Designing a small binder for a Shinella Ada metal-binding domain

How can a helical protein grip a surface made mostly of loops and rich in arginine and lysine? Such a site offers positive charges and exposed backbone, but water competes for both, so a partner needs shape as well as chemistry. The target is an Ada metal-binding domain-containing protein from Shinella, possibly just one domain of it, and the binder has 65 residues.

Target sequence: MDNQDDDRLWTALTERDKGQDGVYAVASSGIYCRFGCPSRPPLRKNVRFYAAAAEASDAGYRACKRCKPDQPAARICQVRSKPDRF

Starting binder: PAGAMARYTAIMKEGPEEKAQEAKDLADELVKNGMKKEVIDVLQDNADNMSDAIWNEVMAVIDEQ

In silico complex, binder last:
């Protein structure tokens, strides 16, 4: 069993590496997120990695409404104009 | 539990910042009573209406259960 890719992807999740392709799905919530999601890292036991949003969607997960992994990355840049105070 | 769901929903729609601890406590109670999907649906529907801190606290409750 080759867990090295999972370990690298887990590190990308915890570091919020926006350059990492793919998504991660969280079994406890039924939500999938892009790497770089502002959500706190989930328990590792609840995480599955998928190469693309379509694969996570086919597995029955729903797109996170915070990071919107089902949308183009260009939309994420618009979120950075919001103030930090709220 | 139905009353708790209504209160949780109302807090989340208002913006939970001033009642963050109450929202977290309600989410925990609702998840333990088998209403996790409903908690998640309300959280997602109001994702733009809360800080990262609140989002993370509720998600942590969901993830622990």
């Amino acid at each position: 069993m080759d867990n090295q890719d999972d370990d690298r992807l887990w590190t990308a999740l915890t570091e919020r590496d926006k350059g990492q392709d793919g998504v991660y799905a969280v079994a406890s919530s039924g939500i999938y997120c892009r790497f770089g999601c502002p959500s706190r890292p989930p328990l590792r036991k609840n995480v599955r990695f998928y190469a693309a949003a379509a694969e996570a969607s086919d597995a029955g997960y729903r797109a996170c409404k915070r990071c919107k992994p089902d949308q183009p990355a260009a939309r994420i840049c618009q979120v950075r104009s919001k103030p930090d105070r709220f | 539990p139905a009353g708790a769901m209504a209160r949780y929903t109302a807090i989340m729609k208002e913006g939970p910042e001033e009642k963050a601890q109450e929202a977290k406590d309600l989410a925990d109670e609702l998840v333990k009573n088998g209403m996790k999907k409903e908690v998640i649906d309300v959280l997602q529907d109001n994702a733009d209406n809360m800080s990262d801190a609140i989002w993370n606290e509720v998600m942590a409750v969901i993830d622990e259960q």

All structures and outcomes here are computed predictions, with no affinity measured. Each step alters the best design so far and is compared with it; only improvements carry forward. Changed residues belong to the binder, and the partners they touch belong to the target.

Problem 1. K36 hydrogen-bonds to the backbone of target S28, and the backbone of S51 to target R66. What does K36R/S51G do?

Solution. It scores about level with the start. Both new residues only graze their partners, so neither bond seems essential.

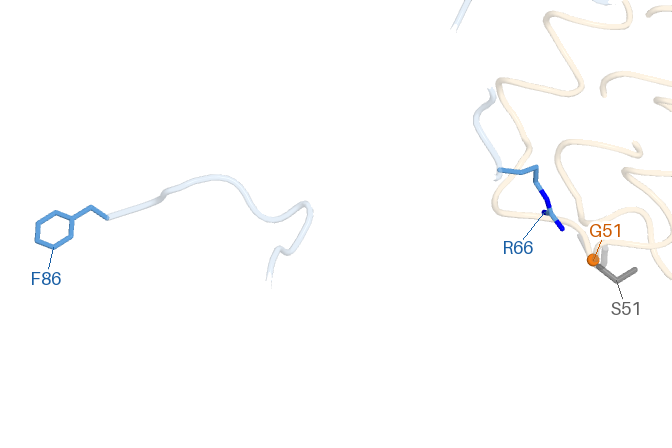
S51G near target R66 and F86, with old side chains gray, new ones orange and target residues blue. Throughout, dashed lines are the polar contacts of just the one model drawn; the description keeps to bonds found in a majority of the models.

Problem 2. Loop residue D48 forms a salt bridge with target K68, while E64 has no steady partner. How does D48E/E64D fare?

Solution. Little changes. The longer E48 keeps the bridge, probably because lysine is flexible, and D64 stays unpartnered.

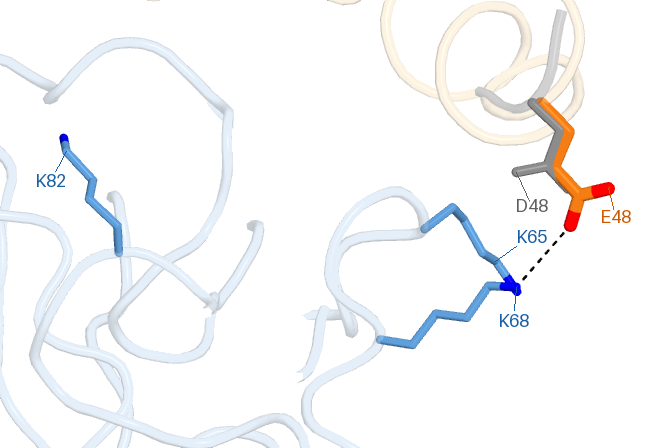
D48E with target K65, K68 and K82.

Problem 3. S51 and D52 both hold target R66, by backbone hydrogen bond and salt bridge. What follows from S51K/D52S?

Solution. The score holds steady. Both links go, suggesting that the binder's other contacts with R66 suffice.

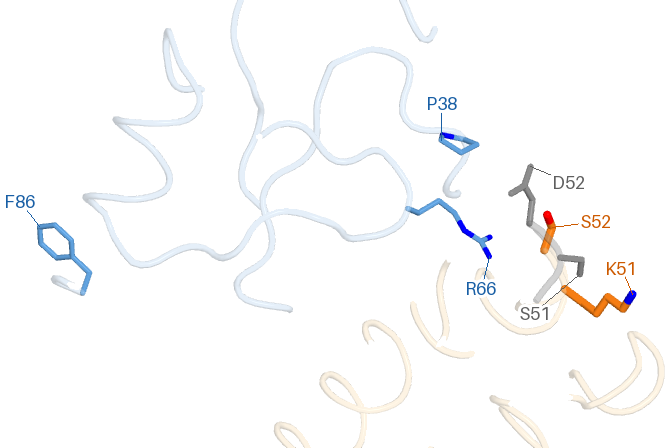
S51K/D52S with target P38, R66 and F86.

Problem 4. In helix 4, I62 rests on target S29 and E64 is free. What about I62Y/E64S?

Solution. The two designs score alike. Y62 still rests on S29, apparently with room for its ring, and S64 brushes L43.

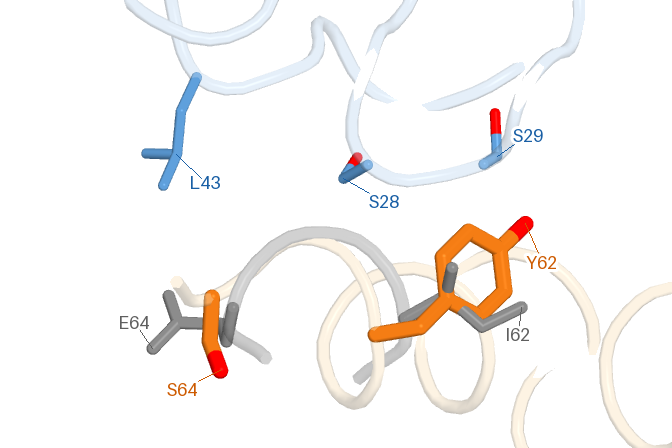
I62Y/E64S with target S28, S29 and L43.

Problem 5. W55 hydrogen-bonds to target S39 and lies against S39, C64 and R66; I62 touches S29. How does W55E/I62W compare?

Solution. It comes out about even, in a shifted pose. E55 forms a salt bridge with R66 and W62 covers S28 and S29, perhaps offsetting the lost packing.

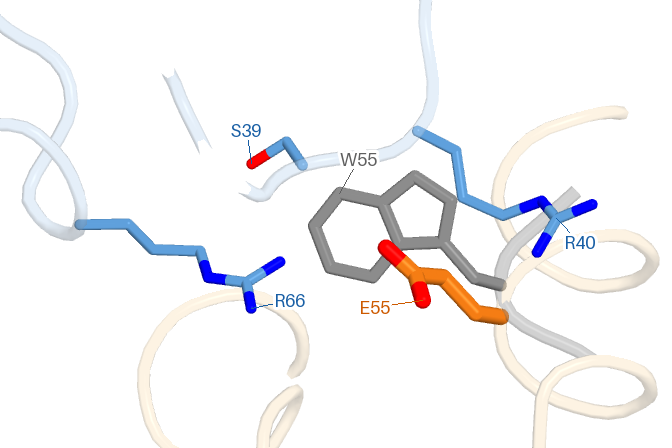
W55E with target S39, R40 and R66, the old binder laid onto the new pose.

Problem 6. K37 sits near the like-charged target R62, and A47 touches K65 and R66. D63 hydrogen-bonds to S28, N46 and the L43 backbone. What does K37R/A47G/D63A do?

Solution. It scores below the start, with no reliable pose. Alanine cannot reproduce the side-chain bonds of D63, a plausible cause, though glycine may also loosen the binder's loop.

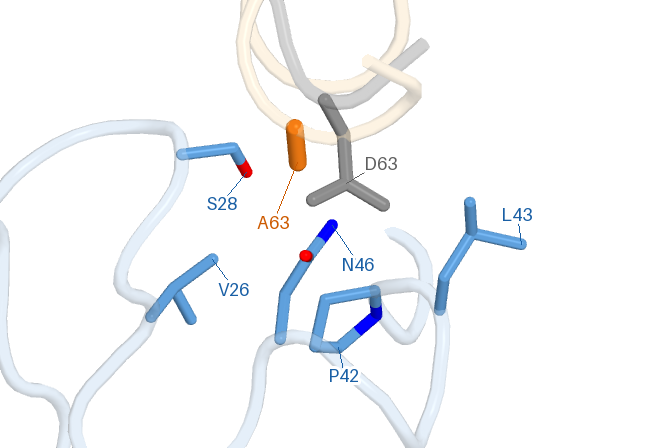
D63A with target V26, S28, P42, L43 and N46.

Problem 7. K36 bonds to the target's S28 backbone, and D52 pairs with R66. What happens with K36Y/D52M?

Solution. The score hardly moves. Y36 keeps the bond, and M52 lies against P38 and R66, where packing may substitute for charge.

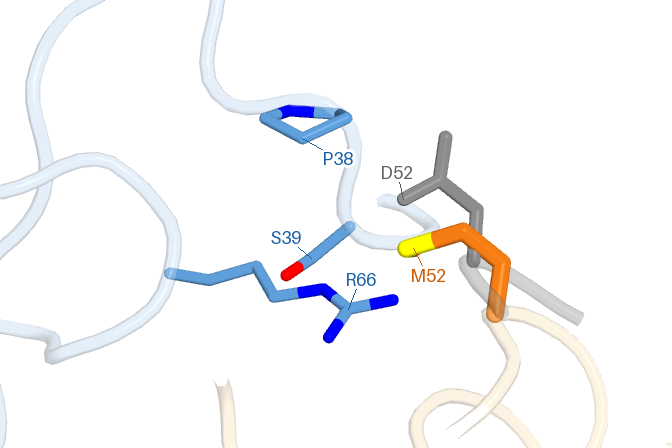
D52M with target P38, S39 and R66.

Problem 8. K37 faces target R62, and D52 bridges to R66. How does K37D/D52E fare?

Solution. It roughly ties. E52 keeps the bridge, while D37 finds no steady partner, so the nearby like charge probably costs little.

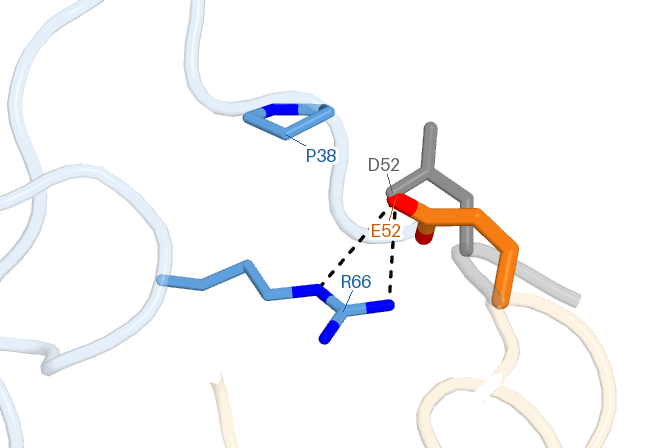
D52E with target P38 and R66.

Problem 9. A47 touches target K65 and R66, N56 contacts S39 and bonds to the R40 backbone, and E64 is free. What about A47V/N56D/E64D?

Solution. Again the score is similar. D56 adds a salt bridge to R66, but the binder's loop loses its backbone bonds to R66 and its bridge to K68. Gains and losses may cancel.

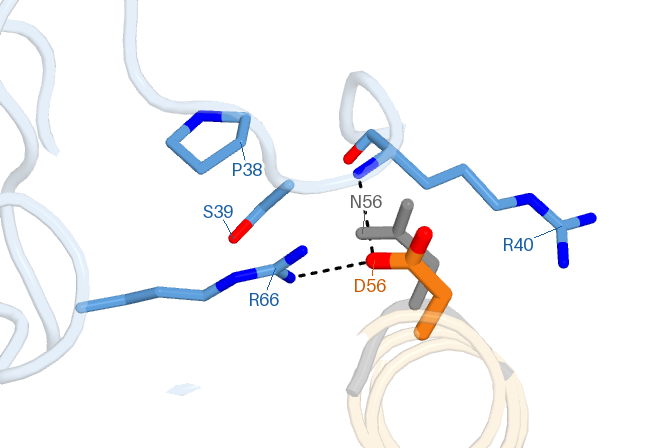
N56D with target P38, S39, R40 and R66.

Problem 10. In helix 3, I40 packs against target S29 and I31, and D41 pairs with R62; E64 is free. What does I40L/D41Y/E64R do?

Solution. It scores on a par with the start. L40 retains only S29, Y41 loses R62 and R64 grazes L43, so that bridge looks dispensable.

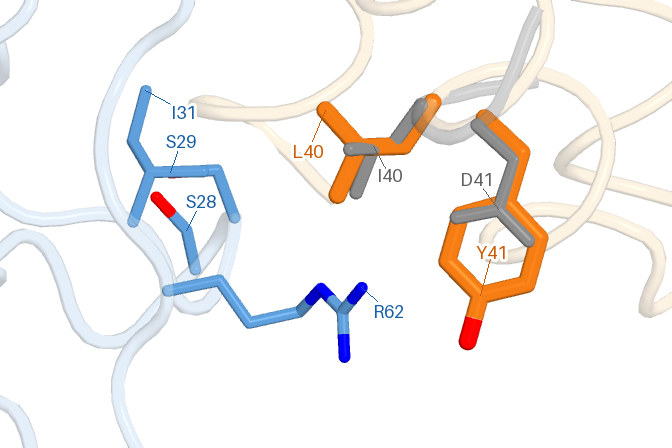
I40L/D41Y with target S28, S29, I31 and R62.

Problem 11. K36 bonds to the target's S28 backbone and N56 to its R40 backbone, while A60 has no steady contact. How does K36I/N56D/A60D compare?

Solution. It scores above the start and becomes the best design so far. I36 only skims S28 and D56 keeps its backbone bond, while D60 and the binder's unchanged E57 both form salt bridges with target R40. Surrounding that arginine with acids probably helps, though no change is tested alone.

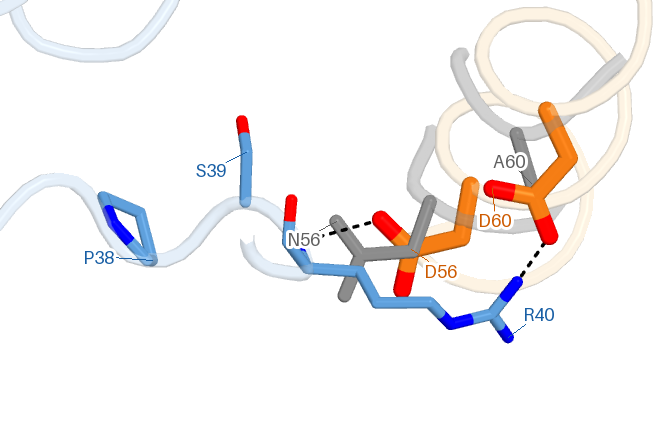
N56D/A60D with target P38, S39 and R40.

Problem 12. M12, in helix 1, has no steady target contact; I40 touches S29, and D52 pairs with R66. What follows from M12A/I40V/D52N?

Solution. This scores above the best design so far and replaces it. A12 remains unpartnered, V40 keeps S29, N52 hydrogen-bonds to R66, and the binder's I62 now reaches S28. These small shifts do not clearly explain the gain.

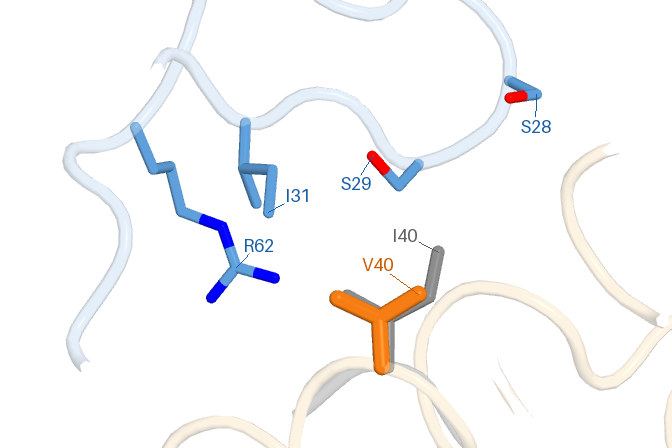
I40V with target S28, S29, I31 and R62.

Problem 13. D56 now holds target R40 and R66, and D63 bonds to S28, L43 and N46. What does D56E/D63N do?

Solution. The score falls far below the best design so far. E56 merely brushes P38, and N63 trades its hydrogen-bond network for the R40 backbone, still touching P42. Length at 56, charge at 63, or both may matter.

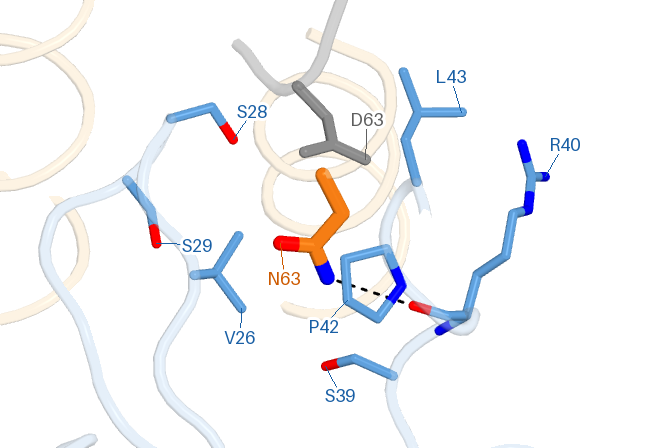
D63N with target S28, R40, P42 and L43 among its neighbors.

Problem 14. I36 grazes target S28, and N52 hydrogen-bonds to R66. How does I36F/N52E fare?

Solution. It scores far below. F36 still only grazes S28, E52 forms no bridge, and the binder's D56 loses its own to R66. Glutamate was tolerated at 52 in step 8, so crowding by the acids added since is one possible cause; F36 could also contribute.

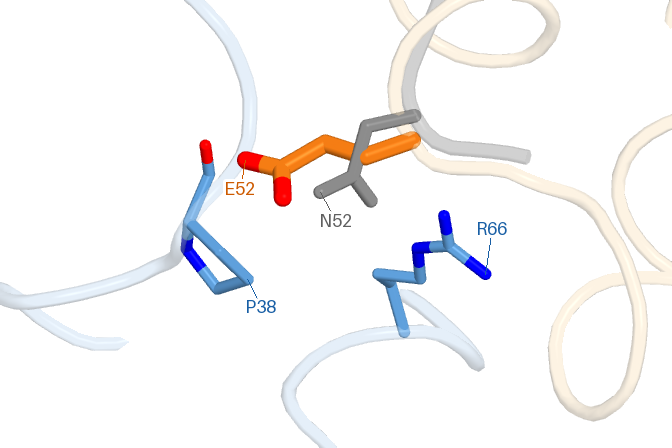
N52E with target P38 and R66.

Problem 15. Q44, in helix 3, hydrogen-bonds to the backbone of target A63 and K65. A47 touches K65, and N52 bonds to R66. What about Q44I/A47E/N52Y?

Solution. The variant lands far below, and no dependable pose emerges. Isoleucine lacks the amide that makes those backbone bonds, a likely cost, but the three changes cannot be separated.

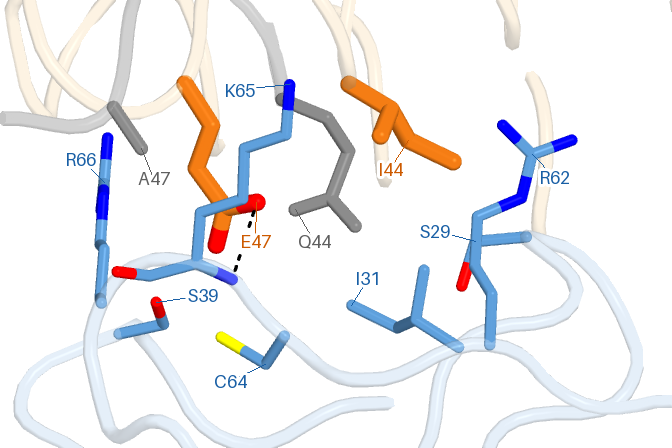
Q44I/A47E with target I31, C64, K65 and R66 among their neighbors.

Problem 16. Loop residue M50 has no steady contact, and N52 bonds to target R66. What does M50I/N52H do?

Solution. It scores above the best design so far and is carried forward. H52 both hydrogen-bonds to R66 and packs against it, as a flat polar ring can. That may explain the gain, although I50, still without a partner, could help shape the loop.

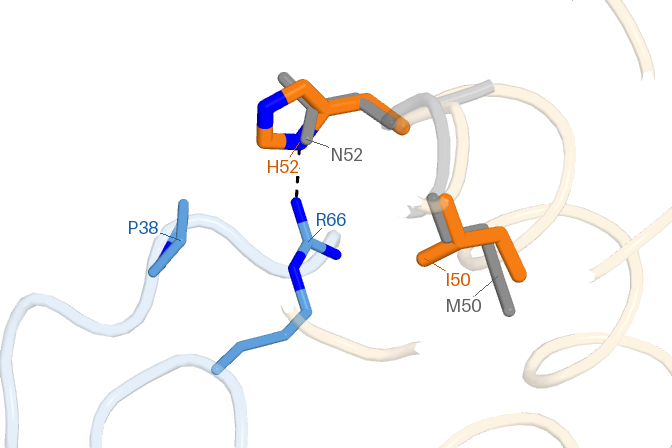
M50I/N52H with target P38 and R66.

Problem 17. Q44 bonds to the target backbone at A63 and K65, and H52 lies against R66. How does Q44E/H52N compare?

Solution. The result is far below. E44 keeps the K65 bond but loses A63, plausibly because a carboxylate cannot donate a hydrogen bond. N52 still bonds to R66 but gives up the packing.

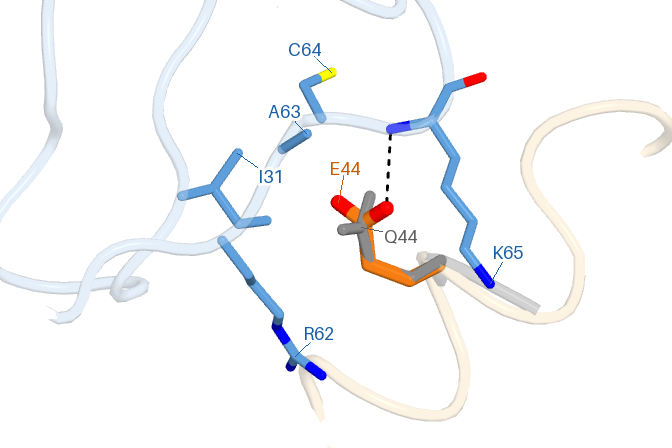
Q44E with target I31, R62, A63, C64 and K65.

Problem 18. K37 lies near target R62, Q44 spans A63 to K65, and A47 touches K65 and R66. What follows from K37R/Q44N/A47L?

Solution. It scores far below. R37 skims R62 and L47 keeps both partners, but N44 holds only K65, and the binder's D48 loses K68. Asparagine may be too short to reach A63.

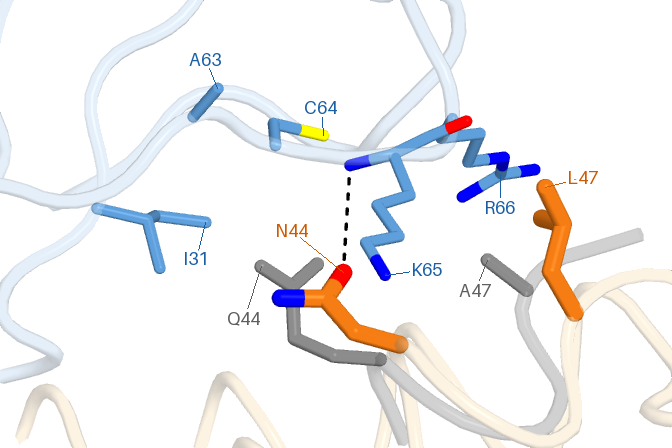
Q44N/A47L with target I31, A63, C64, K65 and R66.

Problem 19. V40 touches target S29, Q44 bonds to A63 and K65, and D63 to S28, L43 and N46. What does V40I/Q44R/D63E do?

Solution. The score drops far below, without a trustworthy pose. Isoleucine at 40 served in earlier designs, so suspicion falls on the longer side chains at 44 and 63.

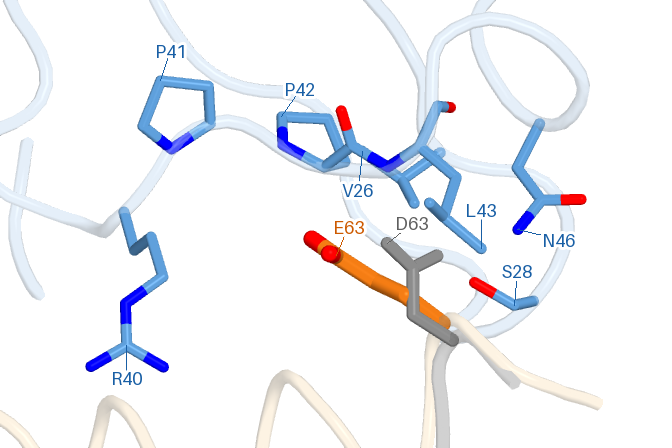
D63E with target S28, P42, L43 and N46 among its neighbors, the variant laid onto the earlier design's pose.

The best design overall comes from step 16. It carries M12A/K36I/I40V/M50I/D52H/N56D/A60D and scores far above the start, with a confidently predicted interface.

Final binder: PAGAMARYTAIAKEGPEEKAQEAKDLADELVKNGMIKEVVDVLQDNADNISHAIWDEVMDVIDEQ

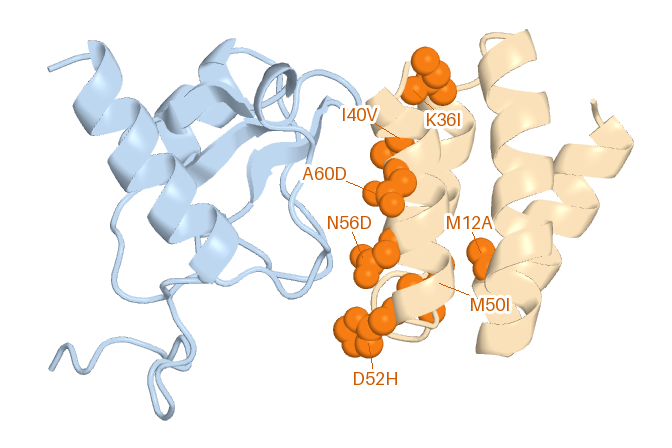
The final complex, target pale blue and binder pale orange, with side chains that differ from the start as orange spheres.

The predictions favor two precisely fitted polar residues on the binder: glutamine at 44 for the target's A63 and K65 backbone, and aspartate at 63 for S28, L43 and N46. Every variant replacing either scores lower, though always with other changes present. They also favor acids at 56, 57 and 60 around target R40, with D56 reaching R66, and histidine at 52 against R66.

Binder W55, V40 and I62 supply packing, with some latitude, and the bridges from D41 and D48 appear less critical. The predictions argue against resizing or changing the charge of 44 and 63, and more tentatively against glutamate at 56, or at 52 once the neighboring acids are in place. Even on this positive surface, placement seems to matter more than added negative charge.